Nanobody designs against a Planctomycetales stress protein

A proline in a short loop between two helical stretches marked the middle of this site on a stress protein from Planctomycetales. The binder was a 112-residue nanobody. All structures and binding changes below were computed, and none was measured in the lab.

Target sequence: MAVQHMVWIRFKPEVSPERIRDHLDNLRSVRDRVPGVVELVIGENFTDRADGYTHGMIVTFNDRASLESYLPHPEHVKAAGPLRDDAQLMAMDIEH

Starting nanobody: EVQLVESGGGLVQAGGSLRLSCVASGITVSTALLAWYRQPPGNERDWVATIFRRYSNYADSVKGRFTVSRDNAKNTLYLQMNSLEPEDTATYYCWDFLNNIWGQGTLVTVSS

Predicted structure:
Amino acid sequence: MAVQHMVWIRFKPEVSPERIRDHLDNLRSVRDRVPGVVELVIGENFTDRADGYTHGMIVTFNDRASLESYLPHPEHVKAAGPLRDDAQLMAMDIEH
Amino acid sequence: EVQLVESGGGLVQAGGSLRLSCVASGITVSTALLAWYRQPPGNERDWVATIFRRYSNYADSVKGRFTVSRDNAKNTLYLQMNSLEPEDTATYYCWDFLNNIWGQGTLVTVSS
Repeated sequence: MAVQHMVWIRFKPEVSPERIRDHLDNLRSVRDRVPGVVELVIGENFTDRADGYTHGMIVTFNDRASLESYLPHPEHVKAAGPLRDDAQLMAMDIEH
Repeated sequence: EVQLVESGGGLVQAGGSLRLSCVASGITVSTALLAWYRQPPGNERDWVATIFRRYSNYADSVKGRFTVSRDNAKNTLYLQMNSLEPEDTATYYCWDFLNNIWGQGTLVTVSS
């Protein structure tokens, strides 16, 4: 069962565009550094139905075990830690 | 309200051992994604170790010397530090990933 890990990101108003770009680049690099990531896409929201969330990320895994090992992986934690200082996050995980 | 309280820091000679504790409230240690960080004097916080379910991960600088563990009955996270080196001198913090909550820190000083 493939897993889609979906994250909504709302950057705080004081976070500069440059710092936002740095976060997005850091998150994109996780794709290549963490085993088990099949695909990672991240981008700016372009519609007005996201309740103020500005960016979205989808990470695809082959199974739940890959998601479970991804979450504590050092490269993921290194990216997600600083992100949580600058943004509010919401996440959902589904299988298909 | 989530709170994390570290303890167990102190002065220890190089080669020695120390166990740090992080008592949690407002979260369940057995299911949380938790980490240890350290901040050497005059430096940024550095990642040390992470624990989540059966998974543990360590910074290269501490692999084989440090072990992260939990006591679920006490809702407590531990960091066992062996073969300590002066470079391990730092304030050690526990951190809850989901809530982005830090403890107050506990100071470890390793003398040569």

Numbering runs sequentially along each chain and follows no antibody scheme. The proline was the target's P72, and the site ran from A65 to D85, so residues in that range below are the target's and all others are the binder's. The binder's CDR1 and CDR2 gathered around P72, framework residue W47 lay against P74, and CDR3 covered the helix from H76 to D85. Each design was made from the best design so far and compared with it.

The first design was R53K + Y55T, both in CDR2. R53 had formed a salt bridge with the target's E68, and Y55 had lain against E68, S69 and P72. The resulting binder was predicted to be about as tight as the starting one, which stayed in place. Lysine kept the charge and the salt bridge, while threonine reached only P72, so the tyrosine's wider coverage seemed dispensable in this pairing.

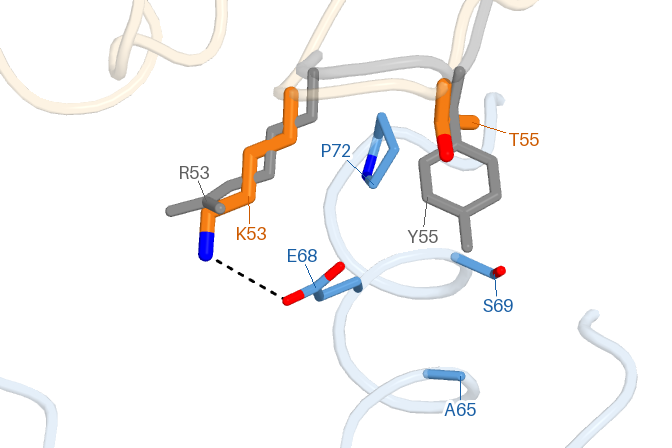
Y55T and R53K near the target's A65, E68, S69 and P72, with old side chains gray, new ones orange and target residues blue. In every panel, a dashed line is a polar contact in that particular model; the text goes by what most predictions agree on, which may be fewer bonds.

In N57L + L98I, CDR2's N57 had hydrogen-bonded to the P72 backbone and touched P74, and CDR3's L98 had made a backbone hydrogen bond to R84. Following these replacements, the binder was predicted to bind much more weakly. The model could not place it with confidence. Leucine cannot make asparagine's side-chain hydrogen bond, but either replacement could have been responsible.

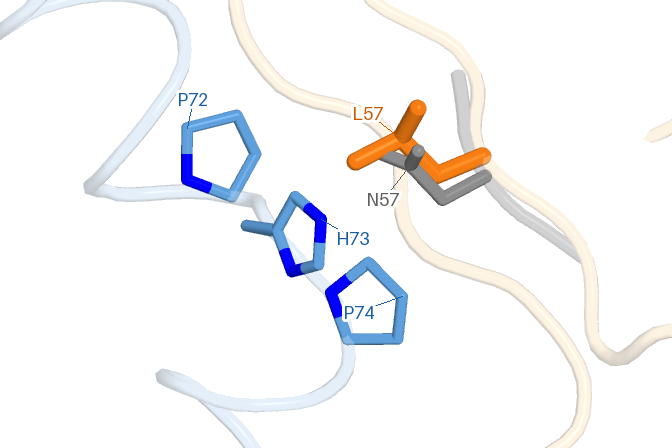
N57L beside the target's P72, H73 and P74.

F52M replaced a CDR2 ring that had rested on the target's L71 and P72. With it applied, predicted binding went down sharply, and no reliable pose emerged. Methionine is also hydrophobic, so the loss suggested a need for the flat, rigid ring, a shape that stacks well on proline.

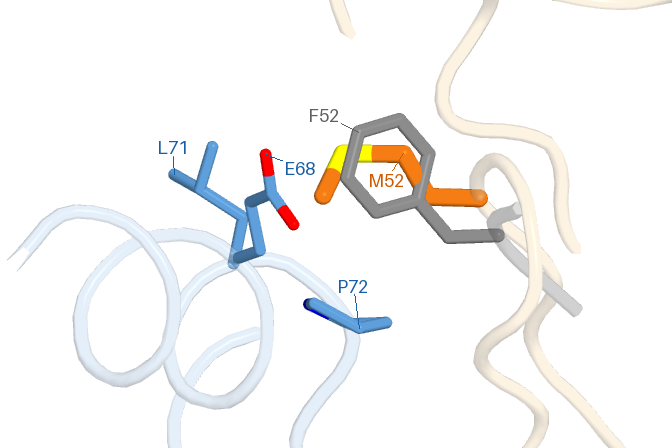
F52M near the target's E68, L71 and P72.

F52Y + N100R altered the same ring on L71 and P72, along with a CDR3 asparagine that had touched R84 and hydrogen-bonded to its backbone and to D85. In the prediction, this was a large setback. The binder's position was again uncertain. A long, positive side chain next to the target's R84 may have been unwelcome, though this pair alone could not show that.

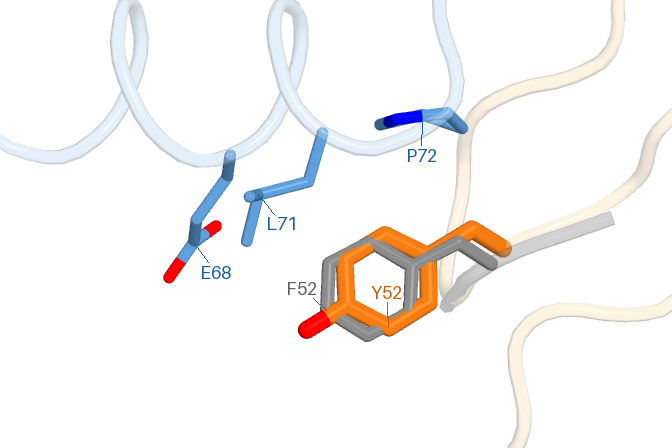
F52Y shown with the target's E68, L71 and P72.

L33I changed a CDR1 leucine that had touched both L71 and P72. The variant was predicted to be a worse binder than the starting design. Isoleucine reached only L71, and the binder's N57 lost its hydrogen bond to P72. Branching nearer the backbone probably suited the space beside the proline less well.

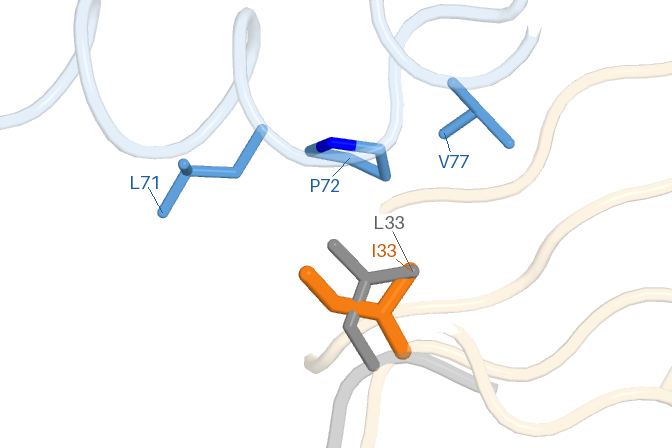
L33I near the target's L71, P72 and V77.

Next came F52Y + L98F, at the ring on L71 and P72 and the residue whose backbone bonded to R84. The resulting binder was predicted to be tighter and became the best design so far. Both positions kept their contacts, while Y55 gained a hydrogen bond to the A65 backbone and F97 gained contact with V77 and G81. The pair may have seated the loops more snugly, but neither replacement could be credited alone. Since tyrosine was acceptable here, N100R became the likelier cause of the earlier loss.

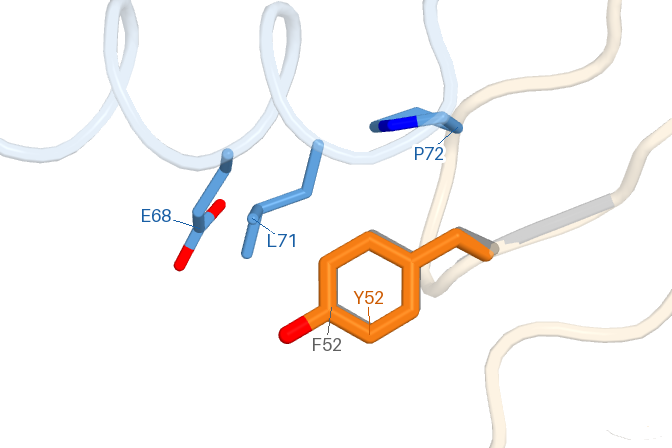
F52Y against the target's E68, L71 and P72.

Y52R exchanged the new tyrosine, still on L71 and P72, for arginine. Following this replacement, the binder was expected to bind far more weakly. Arginine touched both residues and added a salt bridge to E68, but R53 lost contact with E68, Y55 with the A65 backbone and F97 with G81. As with methionine, a flexible chain seemed a poor substitute for a ring, even with a new charge pair.

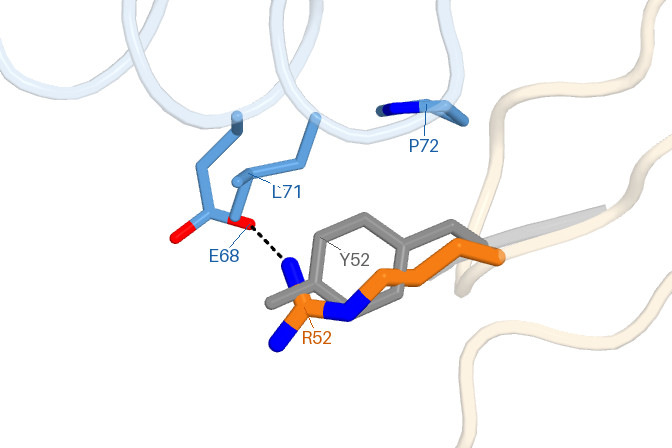
Y52R among the target's E68, L71 and P72.

In R54K + F97I, CDR2's R54 had formed a salt bridge with E68. CDR3's F97 had spanned H76, V77, A80, G81 and R84, with a backbone hydrogen bond to R84. With both replacements applied, computed binding fell steeply. Lysine made no consistent contact, and isoleucine kept only V77 and the backbone bond, although Y52 now touched E68. Reduced coverage of the helix was a plausible cause, as was the missing salt bridge.

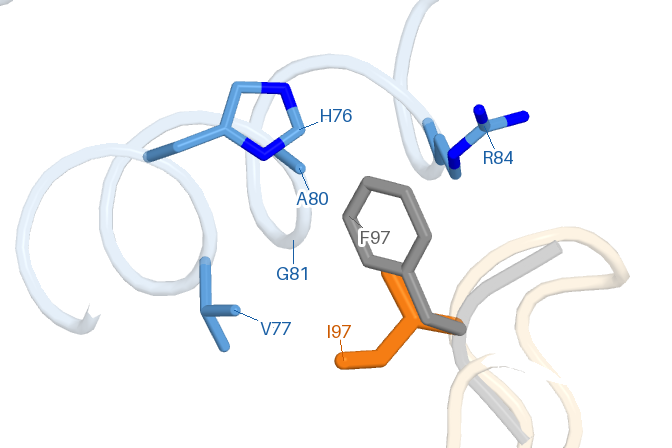
F97I beside the target's H76, V77, A80, G81 and R84.

R53L + F97Q replaced an arginine lying against E68 and the same helix-spanning phenylalanine. The modelled result was a major setback. Leucine still touched E68, but glutamine retained only the backbone bond to R84. W47 and T50 picked up contacts around V77, while W95 lost V77, and Y55 and F98 lost their hydrogen bonds. The binder appeared to have shifted, perhaps because a polar side chain could not fill the ring's place.

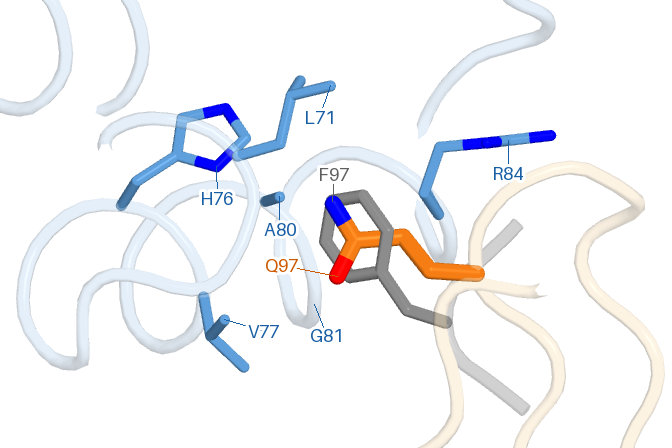
F97Q near the target's L71, H76, V77, A80, G81 and R84.

T50Y + F97L paired a replacement at a CDR2 threonine touching P72 with another at the ring covering H76 through R84. This variant was predicted to be a much worse binder than the best design so far, and its pose could not be trusted. Tyrosine may have crowded the proline, or leucine may have left the helix underfilled. Every design that removed F97 had fared badly, though each carried a second replacement.

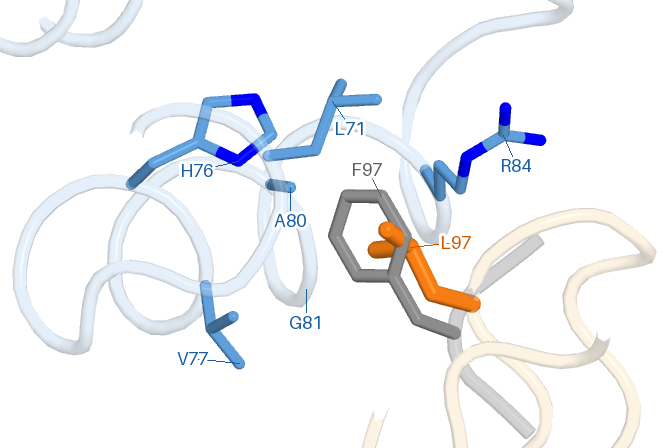
F97L with the target's L71, H76, V77, A80, G81 and R84.

N57H replaced the asparagine that bonded to the P72 backbone and touched P74. The resulting binder was computed to be tighter, and it became the best design so far, carrying F52Y + L98F + N57H. Histidine gave up the hydrogen bond but lay along P72, H73 and P74. Covering this stretch with a flat ring was apparently worth more than the single bond.

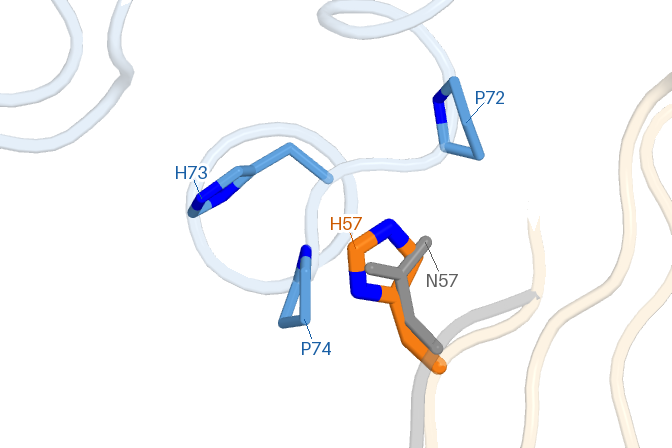
N57H along the target's P72, H73 and P74.

H57Y put a larger ring where histidine had touched P72, H73 and P74. Afterwards, the binder was predicted to bind about as strongly as before, so histidine stayed. Tyrosine covered the same residues and hydrogen-bonded to the S69 backbone, while Y55 lost contact with P72. Either ring seemed to serve, with the gain and loss perhaps cancelling.

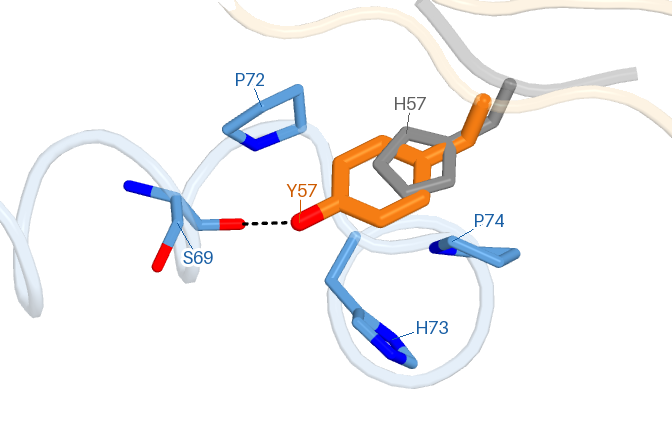
H57Y near the target's S69, P72, H73 and P74.

T50D introduced a negative charge where threonine had touched P72. With it applied, predicted binding dropped a long way. Aspartate still met P72, and new contacts appeared, including a hydrogen bond from H57 to the P72 backbone. However, W95 and F97 both lost V77, and F97 also lost G81. A carboxylate in these nonpolar surroundings was probably costly and may have disturbed CDR3's fit.

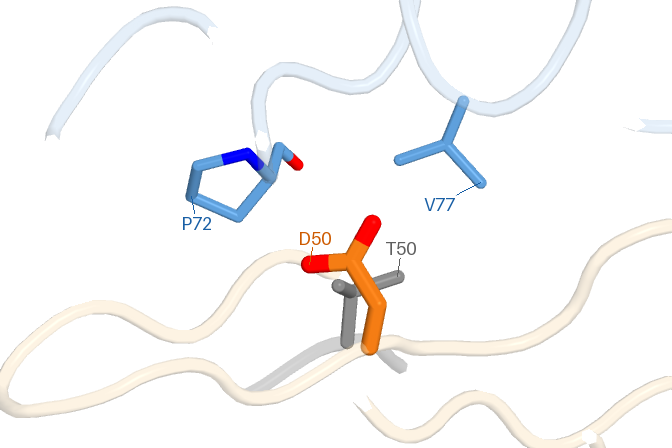
T50D beside the target's P72 and V77.

T50R tried the opposite charge at that threonine on P72. This was computed to be a large setback. Arginine hydrogen-bonded to the P72 backbone and touched P72 and V77, while W47 lost P74. Its bulk and partly buried charge likely outweighed the added contacts.

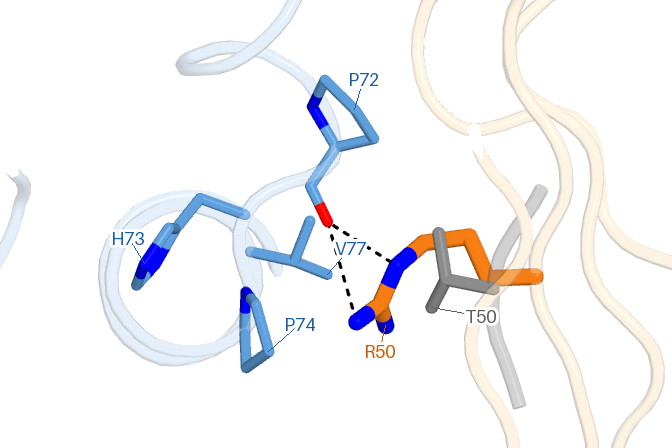
T50R among the target's P72, H73, P74 and V77.

T50L placed a hydrophobic side chain at the same contact with P72. The variant was predicted to be about as good a binder as the best design so far, and threonine was kept. Leucine touched P72 and V77, and the binder's L33 also reached V77. The position seemed to accept uncharged side chains of modest size, although the extra contacts brought no clear gain.

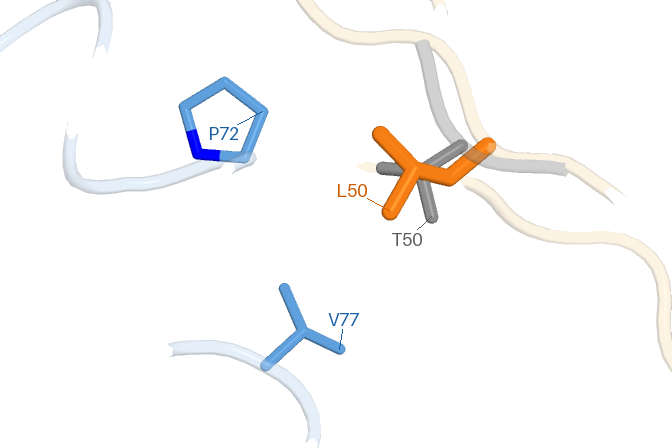
T50L near the target's P72 and V77.

L33I was then applied in the newer background, where leucine still touched L71 and P72. The resulting binder was predicted to be far looser. Isoleucine again missed P72, and this time F97 lost G81. Losses in both backgrounds suggested that leucine's shape mattered, since the two side chains have the same size and similar chemistry.

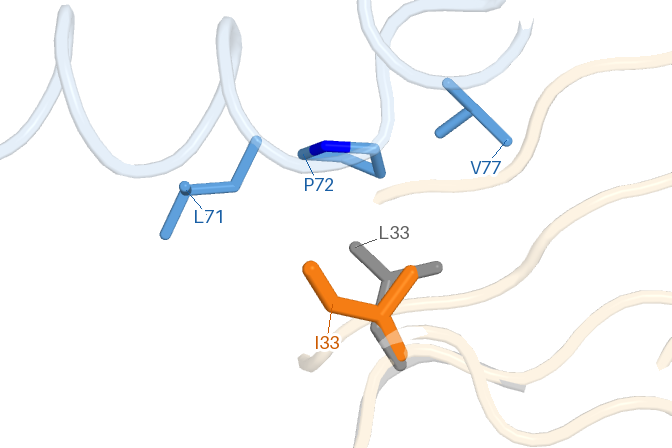
L33I shown with the target's L71, P72 and V77.

H57T put a small side chain in place of the ring along P72, H73 and P74. Following this replacement, the binder was expected to bind more weakly. Threonine reached only P74, and F97 lost V77. It offered neither a ring's coverage nor the bond asparagine had made, which probably explained the decline.

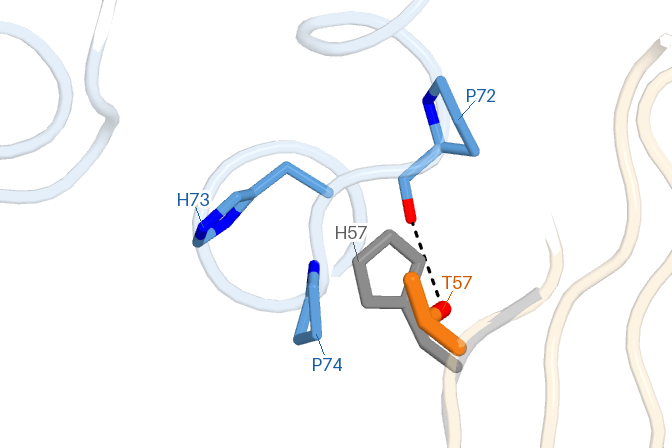
H57T beside the target's P72, H73 and P74.

The best design overall carried F52Y + N57H + L98F. It was predicted to bind far better than the starting nanobody, with a confidently modelled interface.

Final nanobody: EVQLVESGGGLVQAGGSLRLSCVASGITVSTALLAWYRQPPGNERDWVATIYRRYSHYADSVKGRFTVSRDNAKNTLYLQMNSLEPEDTATYYCWDFFNNIWGQGTLVTVSS

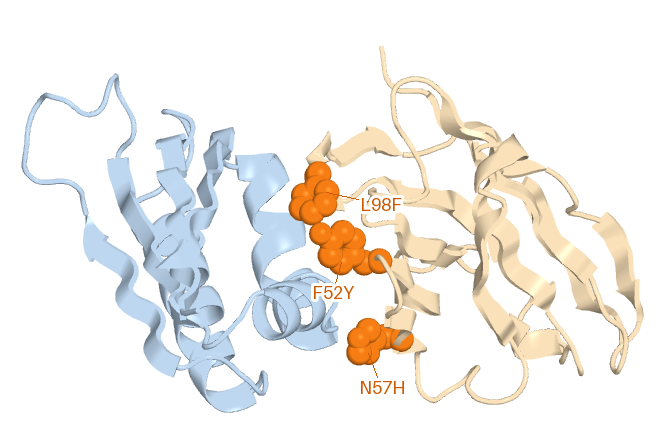
The final complex, with the target pale blue, the binder pale orange and side chains that differ from the start as orange spheres.

The predictions favored a binder that surrounded the target's L71 to P74 with rings and well-fitted uncharged side chains. That meant leucine at binder position 33, threonine or leucine at 50, an aromatic ring at 52, and histidine or tyrosine at 57. On the following helix, they favored keeping F97 across H76 to R84 and N100 beside R84 and D85, though that evidence came from paired replacements, as did the support for Y52 with F98. W47 and W95 also made contacts but were never varied, and positions 53 and 55 tolerated a joint change.

The predictions argued against isoleucine at 33, either charge at 50, flexible chains at 52 and threonine at 57, and less directly against smaller residues at 97 and arginine at 100. An added salt bridge or hydrogen bond did not by itself improve predicted binding, which appeared to depend more on a close fit around P72 and along the helix.